Researcher: The binder covers a surface of loops, helices and strands on a GNAT family N-acetyltransferase from Enterococcaceae. It is a 93-residue minibinder that meets this surface with its first and third helices.

The target sequence is MEEKNVEIKVNEPLSVEEVAAVYEETAFDKPIEDKNRLQDMINHTPLVFSAWCNGTLLGFARCLTDFEYFCYLSDILILPAYQKQGIGKMLVNEIEQYLGNRTTISLRADEKALGFYKQFDFQPTDKMYRIHREG

The starting binder is MEEDTEEEIEEFRKKRVEEARESVERAVKLAGEYGVDKEEARRIFLEALEELLEYVKSMKLKSIREVRIAFAAIKWGLRILFNRMIEEAEERR

Modelled complex:
């Protein structure tokens, strides 16, 4: 893309088909075959940033947050054809500006995304605990 | 700690109003793809949106941040309404 007119939108309506396509094309491990569950996941997320070019959804970020103290960045994903063009950075910058400096942003980094997160102030931690559930 | 002026807040709010109305039109288009009557969907979404917009304006919010959060909440509610509408349409098939 020589000149990109990329627009970040907040809580824009998304069809389950658009969302499933983005998860599938990015190989994210989400239940894309269970459309009702996928739709609920997206619609119950209080803060979703989506990236657009000429009416095409390029990617999105899902934030589980109280807007004041805590934010968990559950997903951030960009279609492969548009990766490495600064769109992921645009999404993170929008999240930071939107939440302000008092809200902690936490995430679980996939191994192949570690390089991306190093361009920001995220610090690794060893104090997150998980119970695996049936899914 | 920077303060937003009343003019900056109002300009930001007006922009968010325009964006919210555009989001309703997208929700209407998507609902139509599921077989929902578009004019009825538009009526439902716009009635809900316009009441919320009036309420937010009456709050006289004091910062751009507060306006951002209010509009995030409004649009989140519209997504839940959209999700419910689609579920009902899917059950009719």
């Amino acid at each position: 893309m020589e000149e990109k007119n990329v627009e970040i939108k907040v809580n824009e309506p998304l069809s389950v088909e658009e969302v499933a396509a983005v998860y599938e094309e990015t190989a994210f491990d989400k239940p894309i075959e269970d459309k009702n569950r996928l739709q609920d996941m997206i619609n119950h997320t209080p803060l979703v940033f989506s990236a657009w070019c000429n009416g095409t959804l390029l990617g999105f970020a899902r934030c589980l947050t109280d807007f004041e103290y805590f934010c968990y960045l559950s997903d951030i994903l960009i279609l492969p054809a548009y990766q490495k063009q600064g769109i992921g950075k645009m999404l993170v910058n929008e999240i930071e500006q939107y939440l302000g400096n008092r809200t902690t942003i936490s995430l679980r980094a996939d191994e192949k995304a570690l390089g991306f997160y190093k361009q920001f102030d995220f610090q690794p931690t060893d104090k997150m605990y998980r119970i695996h559930r049936e899914g | 700690m920077e303060e937003d002026t009343e003019e900056e807040i109002e300009e930001f709010r007006k922009k968010r109003v325009e964006e919210a109305r555009e989001s309703v039109e997208r929700a209407v288009k998507l609902a139509g793809e599921y077989g929902v009557d578009k004019e009825e969907a538009r009526r439902i979404f716009l009635e809900a949106l316009e009441e919320l917009l009036e309420y937010v304006k009456s709050m006289k919010l004091k910062s751009i941040r507060e306006v951002r959060i209010a509009f995030a909440a409004i649009k989140w509610g519209l997504r839940i309404l959209f999700n419910r509408m689609i579920e009902e349409a899917e059950e009719r098939r």

Modeller: Every structure and outcome here is computed, with each effect coming from a comparison of predicted interfaces rather than a measurement. Swaps are always in the binder, and each candidate is compared with the parent, the best design so far.

Researcher: The first candidate is E22S, in helix 1, where the glutamate makes no lasting contact with the target. What happens?

Modeller: The modelled interaction is essentially unchanged. Serine makes no steady contact either, so the parent stays.

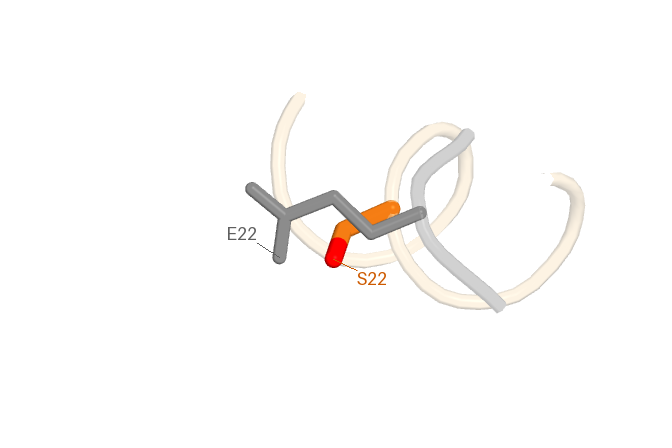
E22S, with no target residue near enough to draw; close-ups show old side chains in gray, new ones in orange and target residues in blue. Throughout, dashed lines are the polar contacts of just the one model drawn; the discussion ignores those that don't recur across predictions.

Researcher: What about R26V+N83D? R26, in helix 1, lies against the target's E12 and W52, hydrogen bonds to the P13 backbone and forms a salt bridge with E18. N83, in helix 3, touches and hydrogen bonds to the target's Q39 and N43.

Modeller: The pair is computed to be unfavorable, and no reliable binding arrangement emerges. Valine lacks arginine's reach and charge, while aspartate would bring negative charge near the target's D40. Either could be responsible.

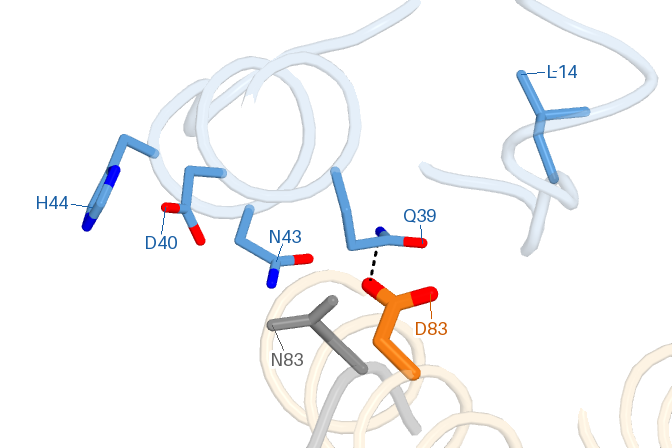
N83D with target L14, Q39, D40, N43 and H44.

Researcher: A27, in helix 1, rests on the target's P13. How does A27Q fare?

Modeller: The modelled interaction gets weaker, and the binder's placement becomes uncertain. Glutamine may be too long for a spot so close to the proline ring.

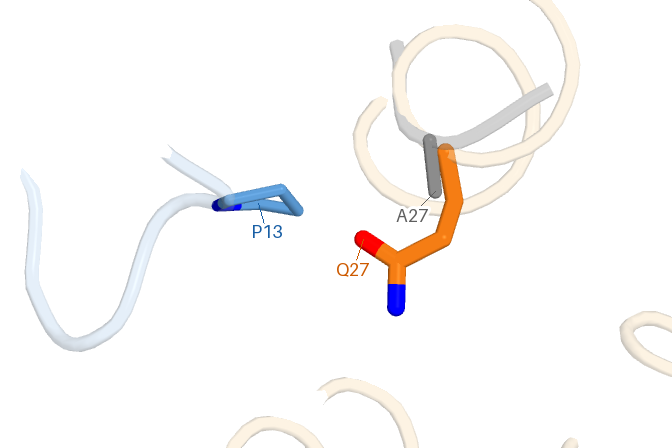
A27Q with target P13.

Researcher: One turn earlier, S23 also touches the target's P13 and hydrogen bonds to E12. And S23P?

Modeller: It is computed to be unfavorable, with no dependable model of the complex. Proline has no hydroxyl to offer and may distort the helix.

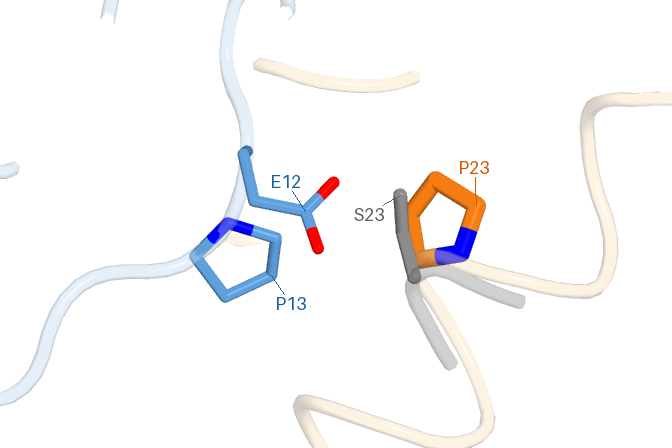
S23P with target E12 and P13.

Researcher: I86M changes a helix 3 residue that only grazes the target's Q39. What follows?

Modeller: The swap is computed to be about neutral. Methionine finds no steady partner, and the parent remains.

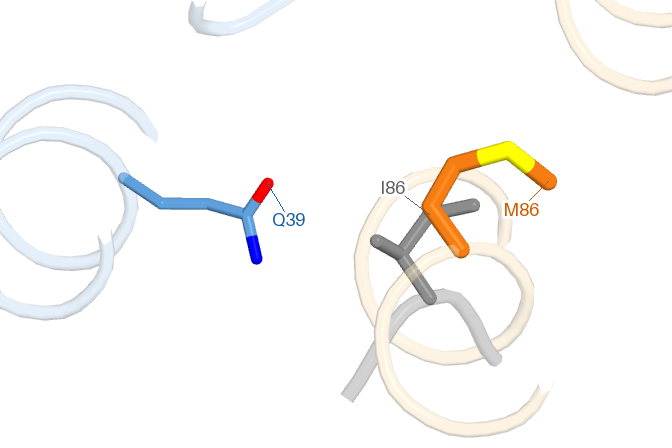
I86M with target Q39.

Researcher: Take R68A+K75P, both in helix 3. R68 lies on the target's Y98 and has backbone-involving hydrogen bonds with Q97 and Y98. K75 touches the target's N11, hydrogen bonds to the V10 backbone and pairs with the charge of E12.

Modeller: Together they weaken the modelled interaction and leave the docking unresolved. Two long, charged side chains go, and a proline lands mid-helix, so the cause cannot be assigned to one swap.

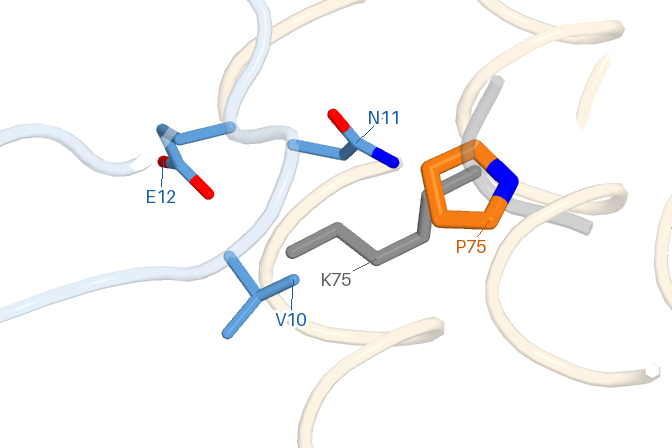
K75P with target V10, N11 and E12.

Researcher: Further along helix 3 comes W76Y+R79Y. W76 covers the target's H44, T45 and P46 and hydrogen bonds to the backbone of N43 and T45. R79 touches the target's N43 and bonds to N11 and the backbone of I42 and T45.

Modeller: This candidate is computed to be unfavorable, and its position on the target is unclear. Tyrosine offers less surface than tryptophan and fewer hydrogen bond donors than arginine; either loss could matter.

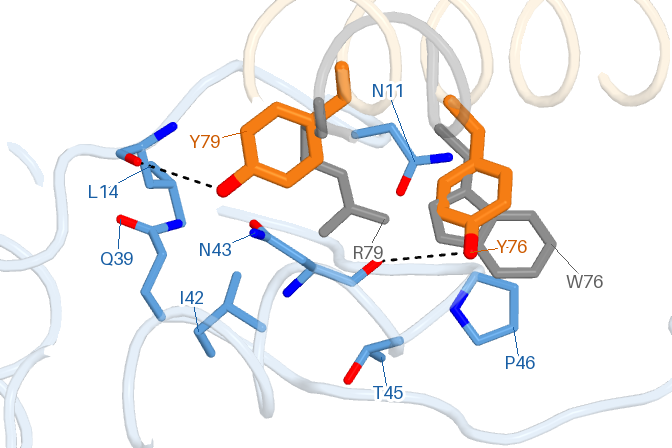
W76Y+R79Y with target N11, L14, Q39, I42, N43, T45 and P46.

Researcher: F82, in helix 3, just brushes the target's L14 and Q39. What does F82R do?

Modeller: The modelled interaction weakens, with no trustworthy placement. Such faint contacts don't explain that, though the phenylalanine might support the binder's own fold.

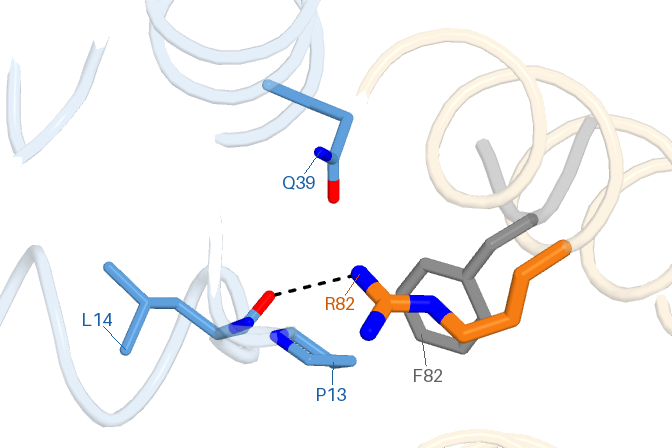
F82R with target P13, L14 and Q39.

Researcher: I80, on the same helix, is only lightly in contact with the target's N43. How about I80N?

Modeller: The swap is computed to be favorable, and this candidate becomes the parent. Asparagine also only skims N43, and the binder's W76 loses contact with the target's H44, so the contacts leave the gain unexplained. An amide may simply suit this polar neighborhood.

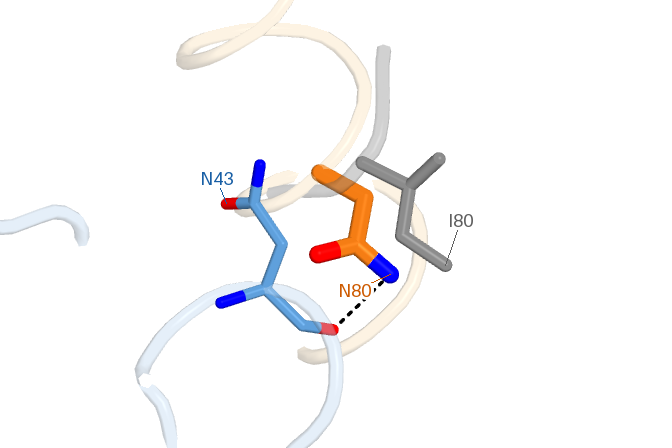
I80N with target N43.

Researcher: Back at the alanine resting on the target's P13, what comes of A27M?

Modeller: The modelled interaction gets much weaker. Methionine still touches P13, but the binder's L30 loses that contact and its R79 picks it up. Taken with the glutamine result, this suggests that long side chains disturb the fit around the proline.

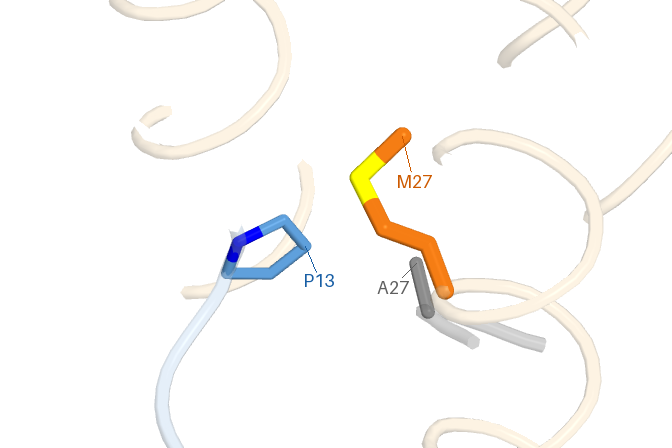
A27M with target P13.

Researcher: Consider A72M+K75Y. In the starting model, A72 in helix 3 sits against the target's F67 and Y98, with a hydrogen bond from its own backbone to N11. K75 engages the target's V10, N11 and E12.

Modeller: That is computed to be strongly unfavorable, and no convincing complex forms. Methionine may crowd a tight spot, and tyrosine cannot make the salt bridge, but their effects aren't separable.

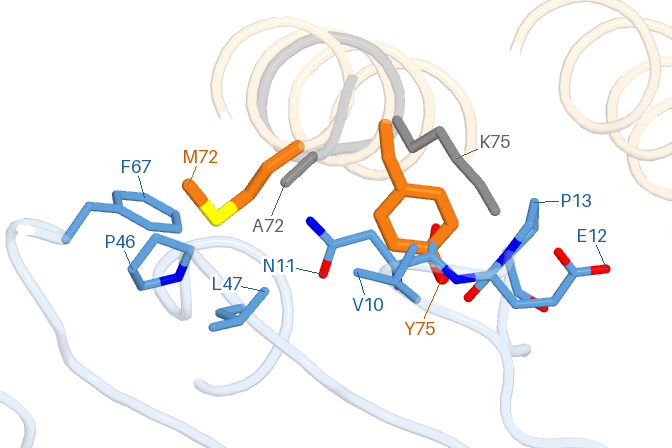
A72M+K75Y, laid onto the earlier design's pose, with target V10, N11, E12, P13, P46, L47 and F67.

Researcher: And K75R alone, for that same lysine beside the target's V10, N11 and E12?

Modeller: The modelled interaction gets weaker. Arginine keeps the V10 backbone bond and the E12 salt bridge but no longer lies against N11. Meanwhile the binder's R79 touches the target's N11, and W76 regains H44. Charge alone seems insufficient; lysine's slimmer tip probably fits better.

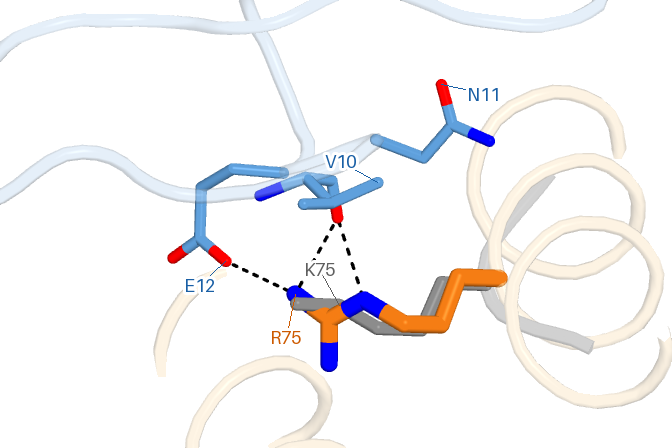
K75R with target V10, N11 and E12.

Researcher: What about W76I+R79H? In this parent, W76 lies on the target's T45 and P46 and bonds to the N43 and T45 backbone. R79 lies on the target's I42 and bonds to N11 and the I42 and T45 backbone.

Modeller: The pair is computed to be very unfavorable. Isoleucine keeps only P46, while histidine touches I42 and bonds to N43. The binder's S23 also loses the target's P13, and its I69 and A72 lose F67. The vanished bonds to the target's backbone are a likely cause, though both swaps remove some.

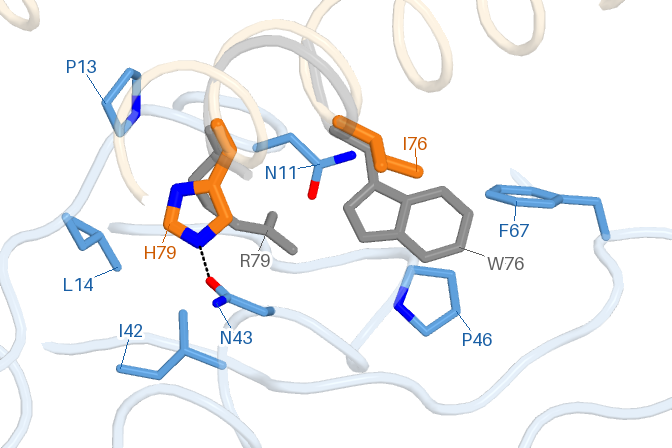
W76I+R79H with target N11, P13, L14, I42, N43, P46 and F67.

Researcher: Next is T5P+R68L. T5, near the start of helix 1, has no regular target contact, and R68 now just leans on the target's Y98.

Modeller: The modelled interaction gets stronger, and both swaps pass into the parent. Leucine lies against the target's Q97 and Y98. The binder's R65 gains contact with the target's L99 and bonds to the Y98 and L99 backbone, although S23 loses P13 and A72 loses F67. A compact hydrophobic side chain may let R65 settle closer. The new proline stays off the interface, but its contribution isn't isolated.

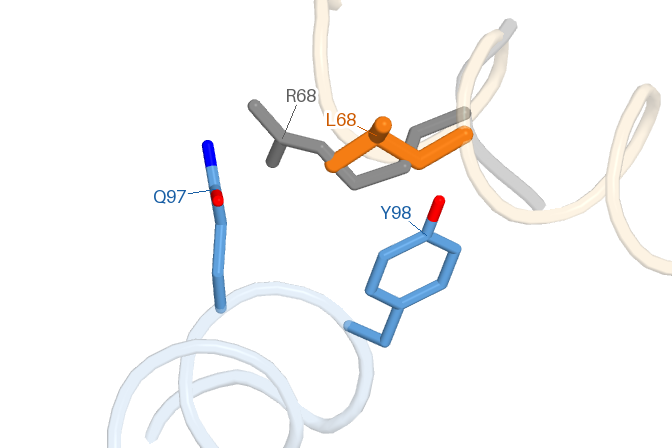
R68L with target Q97 and Y98.

Researcher: Near the end of helix 3, E87 sits close to the target's D40, both negative. What is the outcome of E87R?

Modeller: It is computed to be favorable and is carried forward. Arginine forms a salt bridge with D40, lies against the target's N36 and bonds to its backbone. Turning repulsion into attraction probably explains the gain. Nearby, the binder's N83 loses its hydrogen bond to the target's N43, while N80 trades a bond to that residue's backbone for new ones to N43.

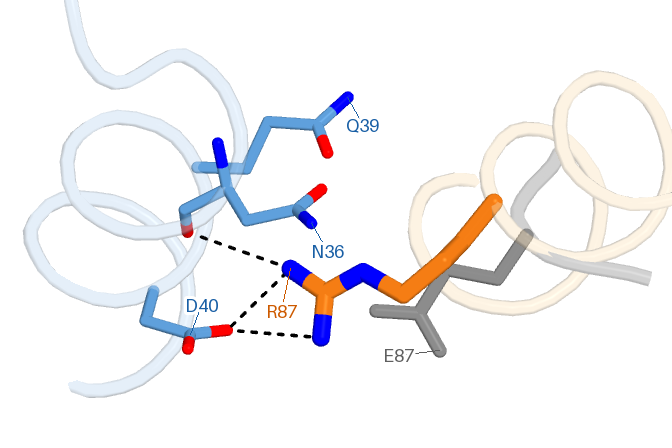
E87R with target N36, Q39 and D40.

Researcher: So N80 now lies against the target's N43 and hydrogen bonds to it. What does N80I do?

Modeller: Restoring isoleucine makes the modelled interaction far weaker. It touches the target's H44 instead, and its side chain cannot hydrogen bond. Other contacts shift, and the binder's Y34 and N83 lose their bonds to the target's E17 and Q39. This supports the idea that a polar amide suits position 80.

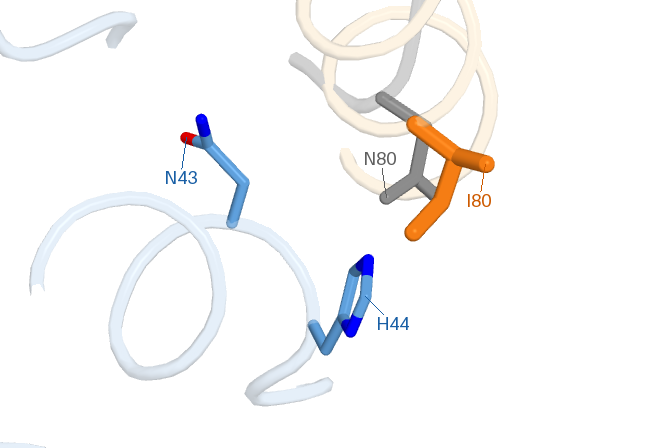
N80I with target N43 and H44.

Researcher: Then there is E11A+N83A. The binder's E11, in helix 1, has no consistent target partner. N83 touches the target's Q39 and N43 and bonds to Q39.

Modeller: The modelled interaction stays about level, so the parent is retained. A11 remains out of contact, A83 still touches Q39, and the binder's N80 returns to bonding with the N43 backbone. The hydrogen bond from position 83 appears dispensable here.

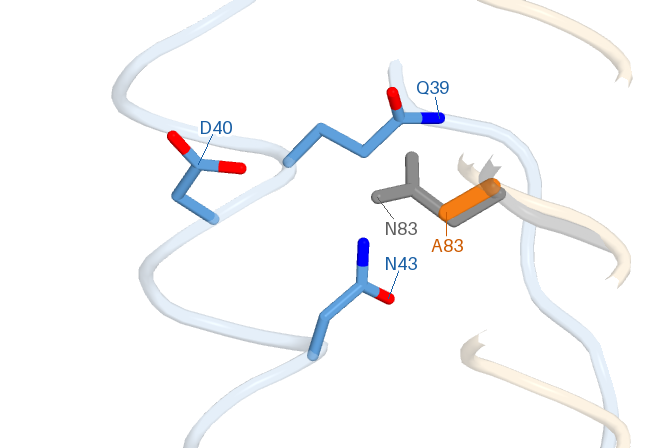
N83A with target Q39, D40 and N43.

Researcher: L68 lies against the target's Q97 and Y98. How does L68Y compare?

Modeller: It is computed to be markedly unfavorable. Tyrosine keeps both contacts and adds a hydrogen bond to Q97. However, the binder's R65 loses its bond to the target's Y98 backbone and its contact with G100, and ends up near the target's positively charged R102. The larger ring probably displaces R65.

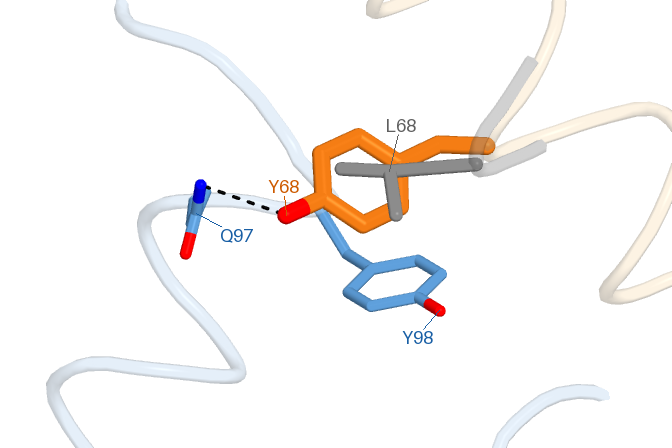
L68Y with target Q97 and Y98.

Researcher: Which design comes out best overall?

Modeller: The one carrying T5P+R68L+I80N+E87R. Its modelled interaction is much stronger than that of the start, and its interface is predicted with confidence.

Its sequence is MEEDPEEEIEEFRKKRVEEARESVERAVKLAGEYGVDKEEARRIFLEALEELLEYVKSMKLKSIREVLIAFAAIKWGLRNLFNRMIREAEERR

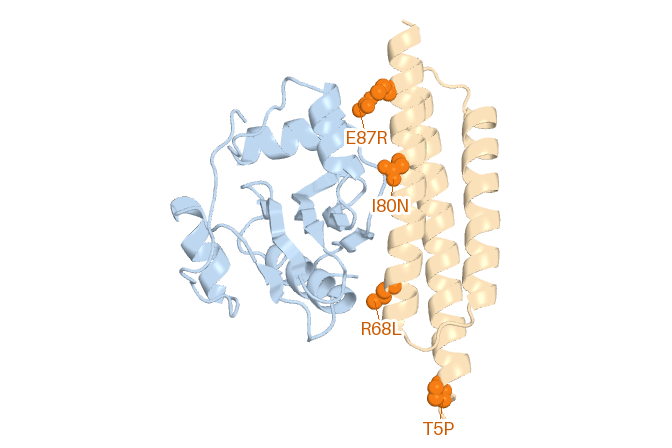
The final complex, with the target in pale blue, the binder in pale orange and side chains that differ from the start as orange spheres.

Researcher: What does this target want from a binder?

Modeller: The predictions favor a helix 3 that reaches the target's backbone and complements its acidic residues. Lysine at 75 pairs with the target's E12, and arginine at 87 with D40. Between them, W76 and R79 bond to the backbone of the target's I42 to T45 stretch, though they are only ever changed together, and asparagine at 80 meets N43. Leucine at 68 fits against the target's Q97 and Y98, apparently leaving room for R65 to reach E68 and the nearby backbone.

On helix 1, the models favor serine at 23 and a small alanine at 27 beside the target's E12 and P13, with R26 and Y34 engaging E18 and E17. Binder positions 11, 22, 83 and 86 tolerate the serine, alanine or methionine tried there. The predictions argue against long side chains at 27, tyrosine at 68, isoleucine at 80, arginine at 75 or 82, proline within the contacting stretches of helix, and negative charge facing the target's D40.